# A nanobody against a ubiquitin-like domain

The target is a ubiquitin-like domain-containing protein from Opisthokonta: MSAMEVLVNDRTGRKARIKCNSDDTIGDLKKLIAAQIGTQADRIVLKKWNSILKNQIMLQDYEISDGQSLELYYS

The starting binder is a nanobody of 115 residues: EVQLVESGGGLVQAGESLRLSCAASGSIASALSVGWYRQPPGKQREGVAAIYRSGIILYAESVKGRFAISKANAKNTVYLQMNSLRPEDTAVYYCKVSFGGASYWGQGTQVTVSS

Here is the predicted structure of the unmutated complex.
């Protein structure tokens, strides 16, 4: 299934739901997040298991599924 | 259905190493991911390391540089080399193998690291 939604949590405790596709890259997701919250995509860091996710990798290649939470940080 | 059996856990002192093995009852060559998770005492299960189908490897930040995941498809076995063990690595370690639509877990192996 290509259409999905991820939950991004920032360090202030706020959550945002981001519509995306499973074949988007992490970099693509950062652009979607940046558009929604009004920041620059290259300022965004996303983590899984507290480890930084690489921009060029697809969401599906990290096995990120619909409804999964990702940690949002700023660089 | 695939059954997973972990081994290699035990009691060790801080700074020592252990190598965990996870033997699968069937092929893991087509798995979407293979990985290790752990549940520390009184805490929720957390991810430790995974190999995804594309060959991408992810480590939890707390174990980077100390742990190494590998797999031997011919042996249907997943490994976790754990070096420079710390008391905070104490946990039950679980093997997980994911296929499209289904995931399988082992019963776990205890790792205890004393100071």
């Amino acid at each position: 299934m290509s259409a999905m939604e991820v939950l991004v949590n920032d360090r202030t405790g706020r959550k945002a739901r981001i519509k995306c596709n499973s074949d988007d890259t992490i970099g693509d997701l950062k652009k979607l997040i940046a558009a929604q919250i009004g920041t620059q995509a290259d300022r965004i860091v996303l983590k899984k298991w507290n480890s930084i996710l690489k921009n060029q990798i697809m969401l599906q290649d990290y096995e990120i599924s619909d409804g999964q939470s990702l940690e949002l940080y700023y660089s | 259905e695939v059954q997973l059996v972990e081994s290699g856990g035990g009691l060790v002192q801080a700074g020592e190493s252990l190598r965990l093995s996870c033997a699968a009852s069937g092929s893991i060559a087509s798995a979407l991911s293979v990985g290790w998770y752990r549940q520390p005492p009184g805490k929720q299960r957390e991810g430790v390391a995974a190999i995804y189908r594309s060959g991408i490897i992810l480590y939890a930040e707390s174990v980077k540089g100390r742990f190494a995941i590998s797999k031997a498809n011919a042996k249907n076995t997943v490994y976790l080399q754990m070096n420079s063990l710390r008391p905070e690595d104490t946990a039950v370690y679980y093997c997980k193998v994911s296929f499209g639509g289904a995931s399988y877990w082992g019963q776990g192996t205890q790792v205890t690291v004393s100071s």

The target site combines loop residues Lys48, Trp49, Asn50, Ser51, Leu53, Ile57 and Glu63 with helical Gln60, Asp61 and Tyr62, placing aromatic and aliphatic surfaces beside charged groups. Numbering runs sequentially along each chain and follows no antibody scheme. All structures and binding outcomes here are computed, not measured. Each variant is made from the current lead, initially the starting nanobody.

## 1. Y59W

Binder Tyr59, in CDR2, makes a backbone hydrogen bond to target Ser51. Compared with the current lead, Y59W produces looser predicted binding. No reliable pose emerges. Since tryptophan offers the same backbone, the original contact does not explain the loss.

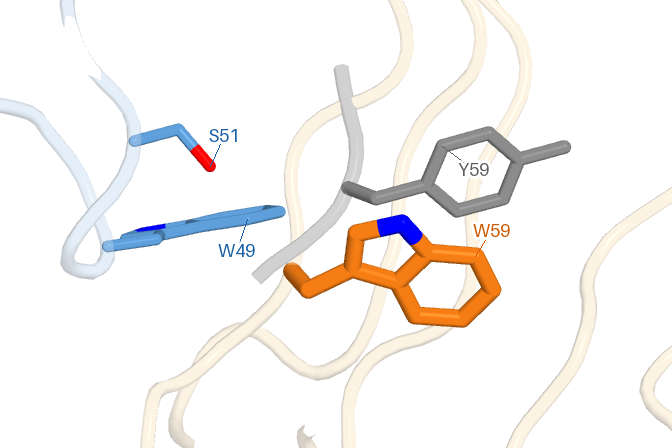
Y59W near target Trp49 and Ser51, with the old side chain gray, the new one orange and target residues blue. In every panel, a dashed line is a polar contact in that particular model; the discussion ignores those that don't recur across predictions.

## 2. L32P+Y52L+L58E

Binder Leu32, in CDR1, grazes target Glu63. In CDR2, Tyr52 hydrogen-bonds to target Lys48 and lies against Asp61, Tyr62 and Glu63, while binder Leu58 covers target Lys48 and Trp49. Following L32P+Y52L+L58E, predicted binding is greatly reduced, and the complex is poorly defined. A carboxylate in place of leucine's nonpolar contact may be costly, but the three effects are inseparable.

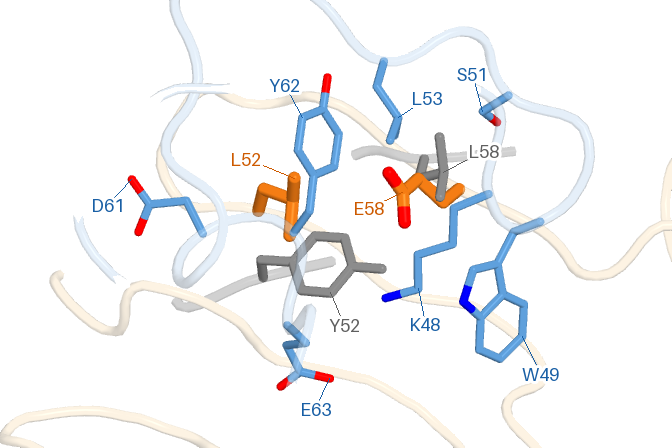
L58E and Y52L near target Lys48, Trp49, Tyr62 and Glu63.

## 3. L32M+I56L+L58M

Binder Ile56, in CDR2, rests on target Ile57. It changes along with binder Leu32 and Leu58 in L32M+I56L+L58M, which appears to leave modelled binding about the same and is not retained. Binder Met32 still brushes target Glu63, binder Leu56 shifts to target Tyr62, and binder Met58 spans target Lys48, Trp49 and Tyr62. Similar size and hydrophobicity probably preserve the fit.

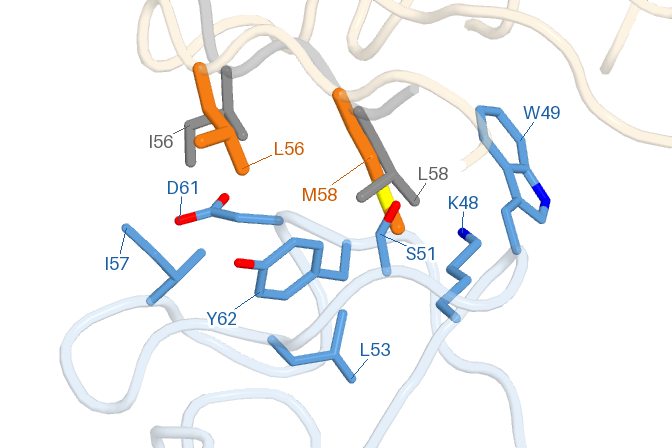
L58M and I56L near target Lys48, Trp49, Ile57 and Tyr62.

## 4. Y52F+L58F

Binder Tyr52 and Leu58 both touch target Lys48. Versus the current lead, Y52F+L58F is predicted to bind far worse, with no dependable pose. A rigid ring at position 58 may crowd a space that accepts leucine or methionine, although neither substitution is tested alone.

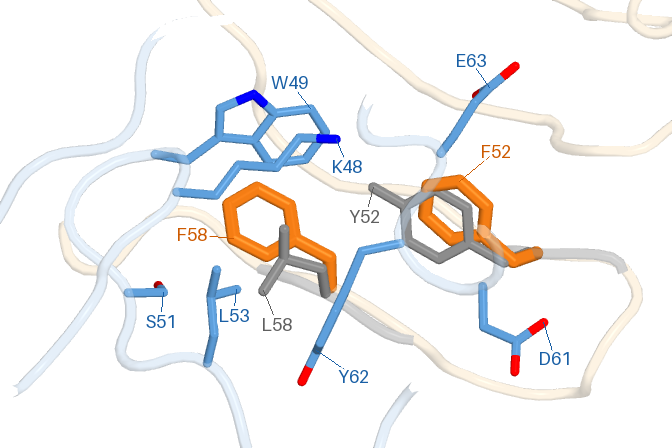
Y52F and L58F, overlaid on the earlier pose, near target Lys48, Trp49, Tyr62 and Glu63.

## 5. Y52Q+S54N

Binder Tyr52 and Ser54 both lean on target Asp61. With the current lead as reference, Y52Q+S54N fares far worse in prediction. Its contacts are uncertain. Glutamine may be a poor replacement for the ring's nonpolar surface, but Asn54 could also contribute.

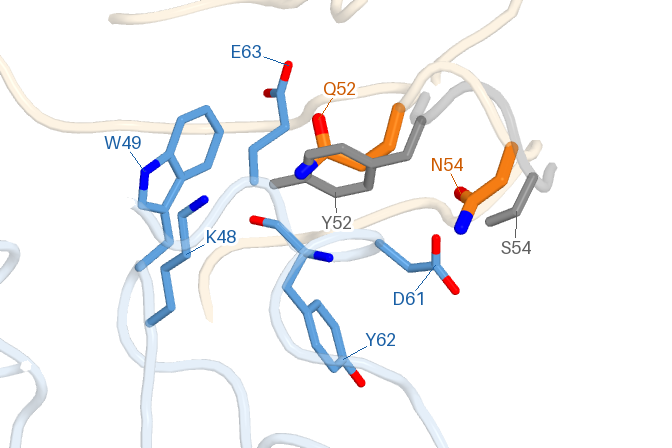
Y52Q and S54N near target Lys48, Asp61, Tyr62 and Glu63.

## 6. S33H

Binder Ser33, in CDR1, hydrogen-bonds to target Glu63. Predicted binding after S33H is much weaker, and the nanobody cannot be placed reliably. Histidine can also donate a hydrogen bond, so its bulk or geometry is the likelier problem.

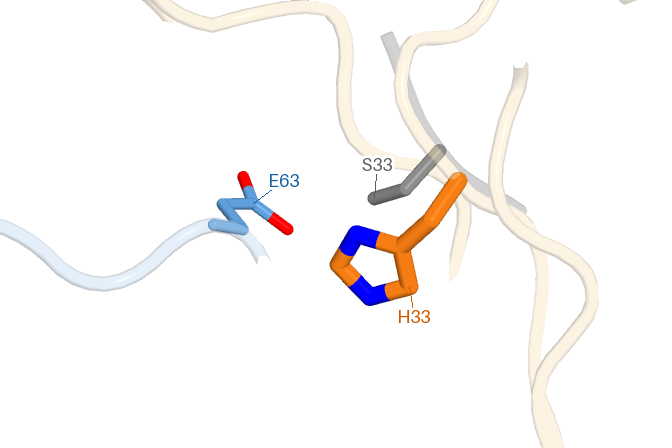
S33H beside target Glu63.

## 7. L58I

Binder Leu58 lies against target Lys48 and Trp49. Compared with the current lead, L58I produces looser predicted binding, without a settled pose. The two side chains are isomers, which suggests that shape matters here and that branching next to the backbone fits less well.

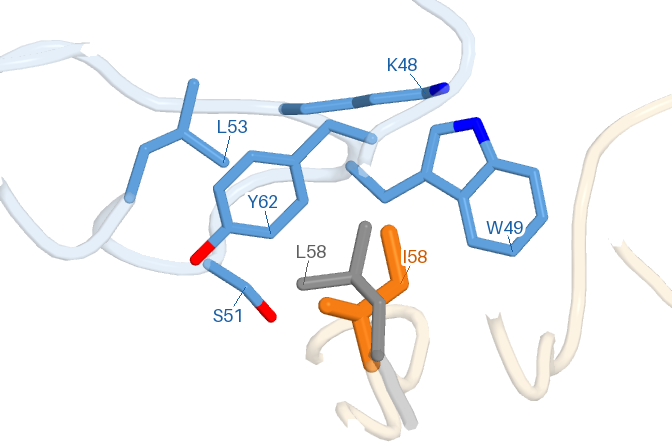
L58I near target Lys48, Trp49, Leu53 and Tyr62.

## 8. L32H+A50L

Binder Leu32 skims target Glu63, and binder Ala50, in CDR2, sits against target Trp49. Following L32H+A50L, computed binding is reduced and the arrangement is uncertain. Leucine may occupy room that the target's indole needs, though the histidine cannot be excluded as a cause.

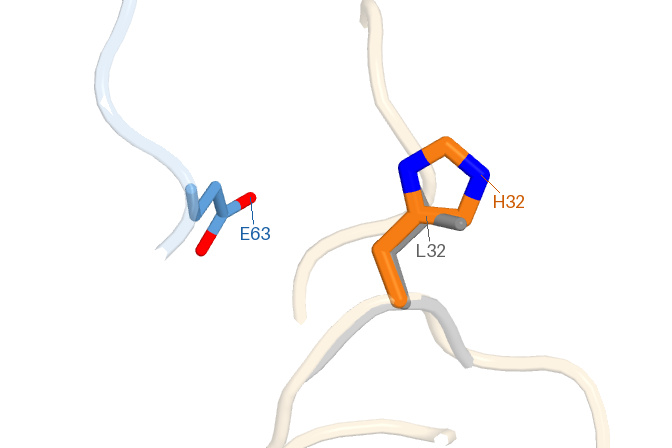
L32H, overlaid on the earlier pose, beside target Glu63.

## 9. A50I+I56Y

Binder Ala50 and Ile56 meet target Trp49 and Ile57, respectively. The variant modelled here, A50I+I56Y, appears to impair binding severely. No trustworthy contacts can be assigned. Both side chains grow, so crowding at either position is plausible.

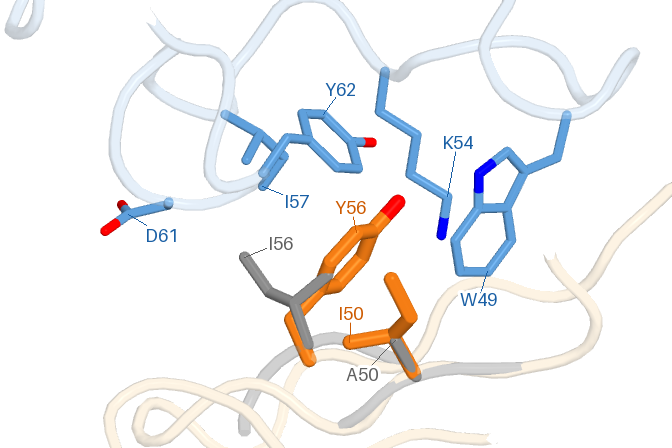
I56Y and A50I, overlaid on the earlier pose, near target Trp49, Ile57 and Tyr62.

## 10. I56S+S98G+F99Y

Binder Ile56 touches target Ile57. In CDR3, Ser98 hydrogen-bonds to target Glu63, while binder Phe99 has no lasting contact. Versus the current lead, I56S+S98G+F99Y is expected to bind worse, and its pose is unresolved. Lost nonpolar surface at position 56 or a more flexible CDR3 could be responsible. The starting nanobody remains the current lead.

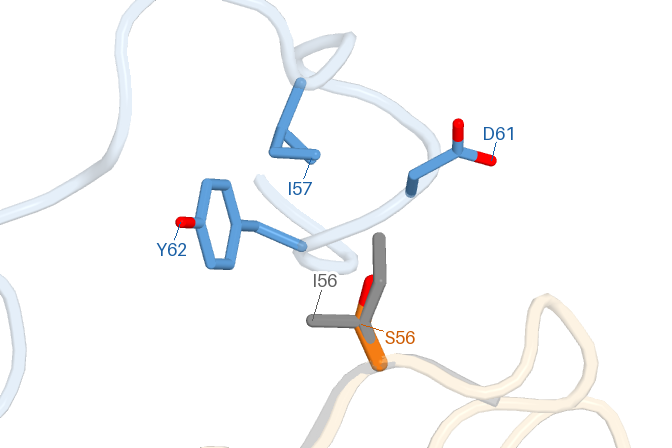
I56S, overlaid on the earlier pose, near target Ile57, Asp61 and Tyr62.

## 11. S54Q+I56V+S98K

Binder Ser54, Ile56 and Ser98 contact target Asp61, Ile57 and Glu63, respectively. Set against the current lead, S54Q+I56V+S98K gives better predicted binding, and all three substitutions are carried forward.

Binder Val56 now nestles against both Ile57 and Tyr62 of the target. Binder Gln54 and Lys98 only graze target Asp61 and Glu63, respectively. Valine's compact fit may help, as may a positive charge near this acidic patch, but no substitution can be credited alone.

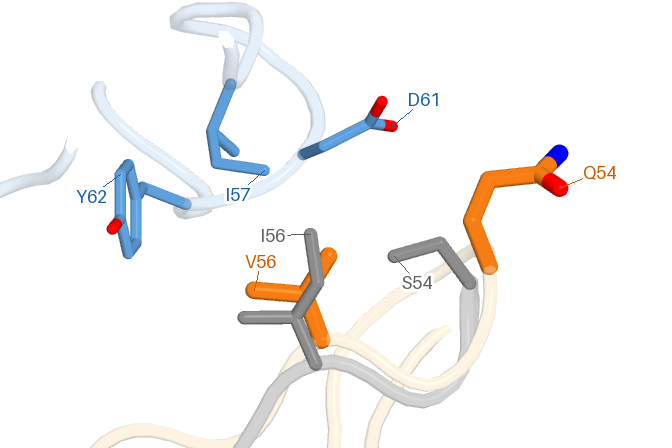
I56V and S54Q near target Ile57, Asp61 and Tyr62.

## 12. Y52L+F99R

Binder Tyr52 hydrogen-bonds to target Lys48 and covers Asp61, Tyr62 and Glu63, whereas binder Phe99 has no steady partner. Predicted binding after Y52L+F99R is stronger, and this variant becomes the current lead.

Binder Leu52 keeps only target Tyr62 and Glu63, and binder Arg99 finds no lasting contact. Elsewhere, binder Arg53 settles against target Asp61, and framework Glu61 of the binder gains a hydrogen bond to target Ser51. The tyrosine's hydrogen bond thus seems dispensable. The gain may reflect a small repositioning or longer-range attraction from the new arginine.

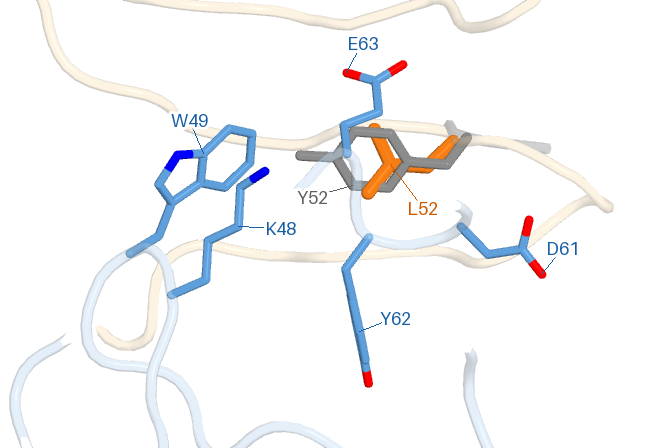
Y52L near target Lys48, Asp61, Tyr62 and Glu63.

## 13. L52F

Binder Leu52 rests on target Tyr62 and Glu63. Compared with the current lead, L52F produces tighter predicted binding and is carried forward.

Binder Phe52 keeps both contacts and also reaches target Lys48 and Trp49. Binder Leu58 adds target Leu53, while binder Glu61 loses its recently gained hydrogen bond to target Ser51. This single substitution probably helps because a broad, flat ring spans the surface between the target's two aromatic residues better than leucine does. It also casts further suspicion on L58F in variant 4, although the background differs.

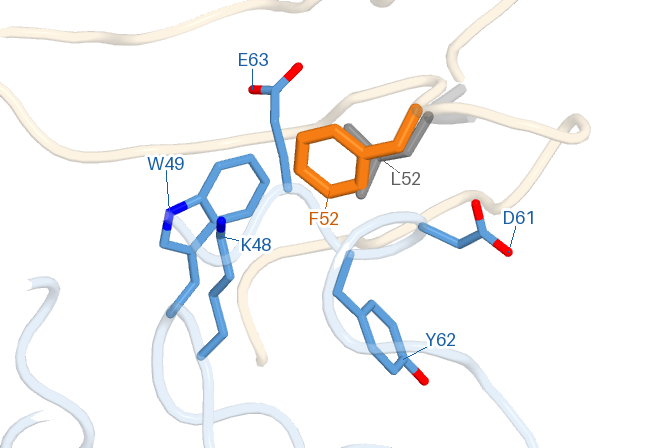
L52F near target Lys48, Trp49, Tyr62 and Glu63.

## 14. V56S+K98G

Binder Val56 now contacts target Ile57, Asp61 and Tyr62, and binder Lys98 brushes target Glu63. Following V56S+K98G, predicted binding is sharply reduced, with no well-defined complex. As in variant 10, serine and glycine arrive together, so lost hydrophobic packing cannot be distinguished from changes in CDR3 flexibility or, here, charge.

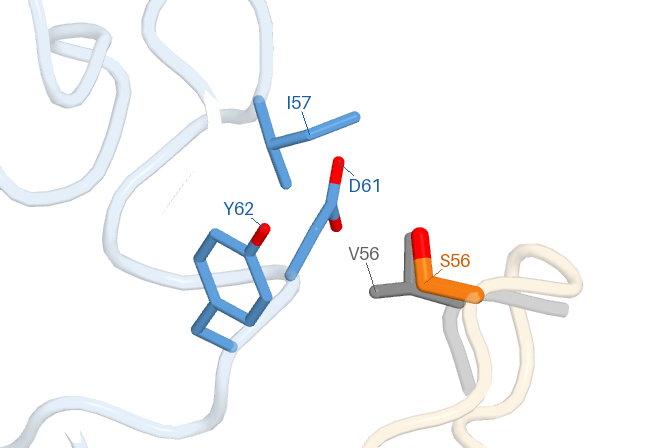
V56S, overlaid on the earlier pose, near target Ile57, Asp61 and Tyr62.

## 15. S30G

Binder Ser30, in CDR1, makes no sustained contact with the target. When modelled, S30G appears to leave binding essentially unaffected, and it is not kept. Glycine makes no steady contact either, which probably explains the tolerance.

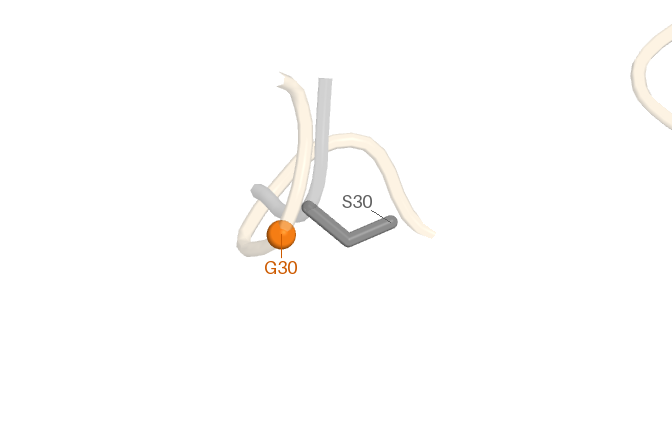
S30G, with no target residue close enough to be drawn.

## 16. F52H+L58Y

Binder Phe52 spans target Lys48, Trp49, Tyr62 and Glu63, while binder Leu58 meets target Lys48, Trp49 and Leu53. Versus the current lead, F52H+L58Y is predicted to bind far worse. Its placement is uncertain. A more polar ring at 52, a bulkier residue at 58, or both may disrupt their shared nonpolar contact.

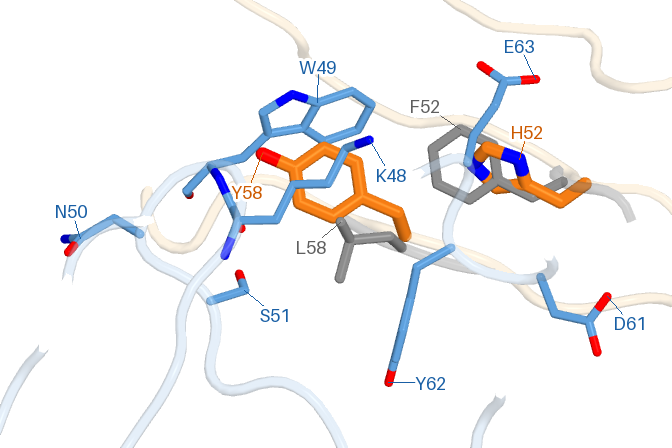
L58Y and F52H, overlaid on the earlier pose, near target Lys48, Trp49, Tyr62 and Glu63.

## 17. A29S+S30G+K96R

Binder Ala29 and Ser30 have no steady target contacts, and Lys96, in CDR3, only just reaches target Glu63. With the current lead as reference, A29S+S30G+K96R gives roughly equivalent predicted binding and is not adopted. Binder Arg96 forms a salt bridge with target Glu63, while the two CDR1 positions remain uninvolved. The cost of desolvating the charges may offset their attraction.

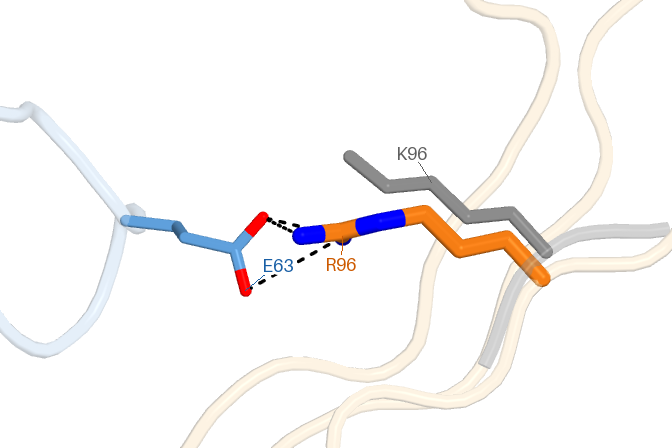
K96R beside target Glu63.

## What the target wants from a binder

The best design is variant 13, which carries Y52F+S54Q+I56V+S98K+F99R relative to the start: EVQLVESGGGLVQAGESLRLSCAASGSIASALSVGWYRQPPGKQREGVAAIFRQGVILYAESVKGRFAISKANAKNTVYLQMNSLRPEDTAVYYCKVKRGGASYWGQGTQVTVSS

It is predicted to bind far better than the starting nanobody, and its interface is modelled with confidence.

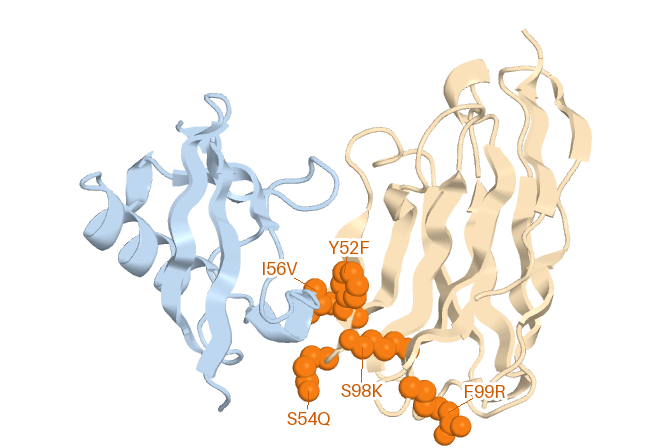
The whole final complex, with the target pale blue, the binder pale orange and side chains that differ from the start as orange spheres.

The predictions favor a closely fitted hydrophobic CDR2. Phenylalanine at binder position 52 bridges target Trp49 and Tyr62, a compact aliphatic residue at binder position 56 meets target Ile57 and Tyr62, and binder Leu58 covers target Lys48, Trp49 and Leu53. The binder's small Ala50 and its framework Tyr37, which is never varied, complete the packing around target Trp49.

Polar contacts flank this core. Binder Ser33 offers a small hydrogen-bond donor to target Glu63, and binder Arg53 and Gln54 lie against target Asp61. Binder Tyr59 and Glu61 make backbone hydrogen bonds to the target loop from Trp49 to Ser51. Positive residues at binder positions 98 and 99 accompany predicted gains, though neither is tested alone.

The predictions disfavor histidine at binder position 33, isoleucine at 58 and tryptophan at 59. Less certainly, because the evidence comes from combined substitutions, they argue against enlarging position 50, polar glutamine or histidine at 52, serine or tyrosine at 56, aromatic or acidic residues at 58, and glycine at 98.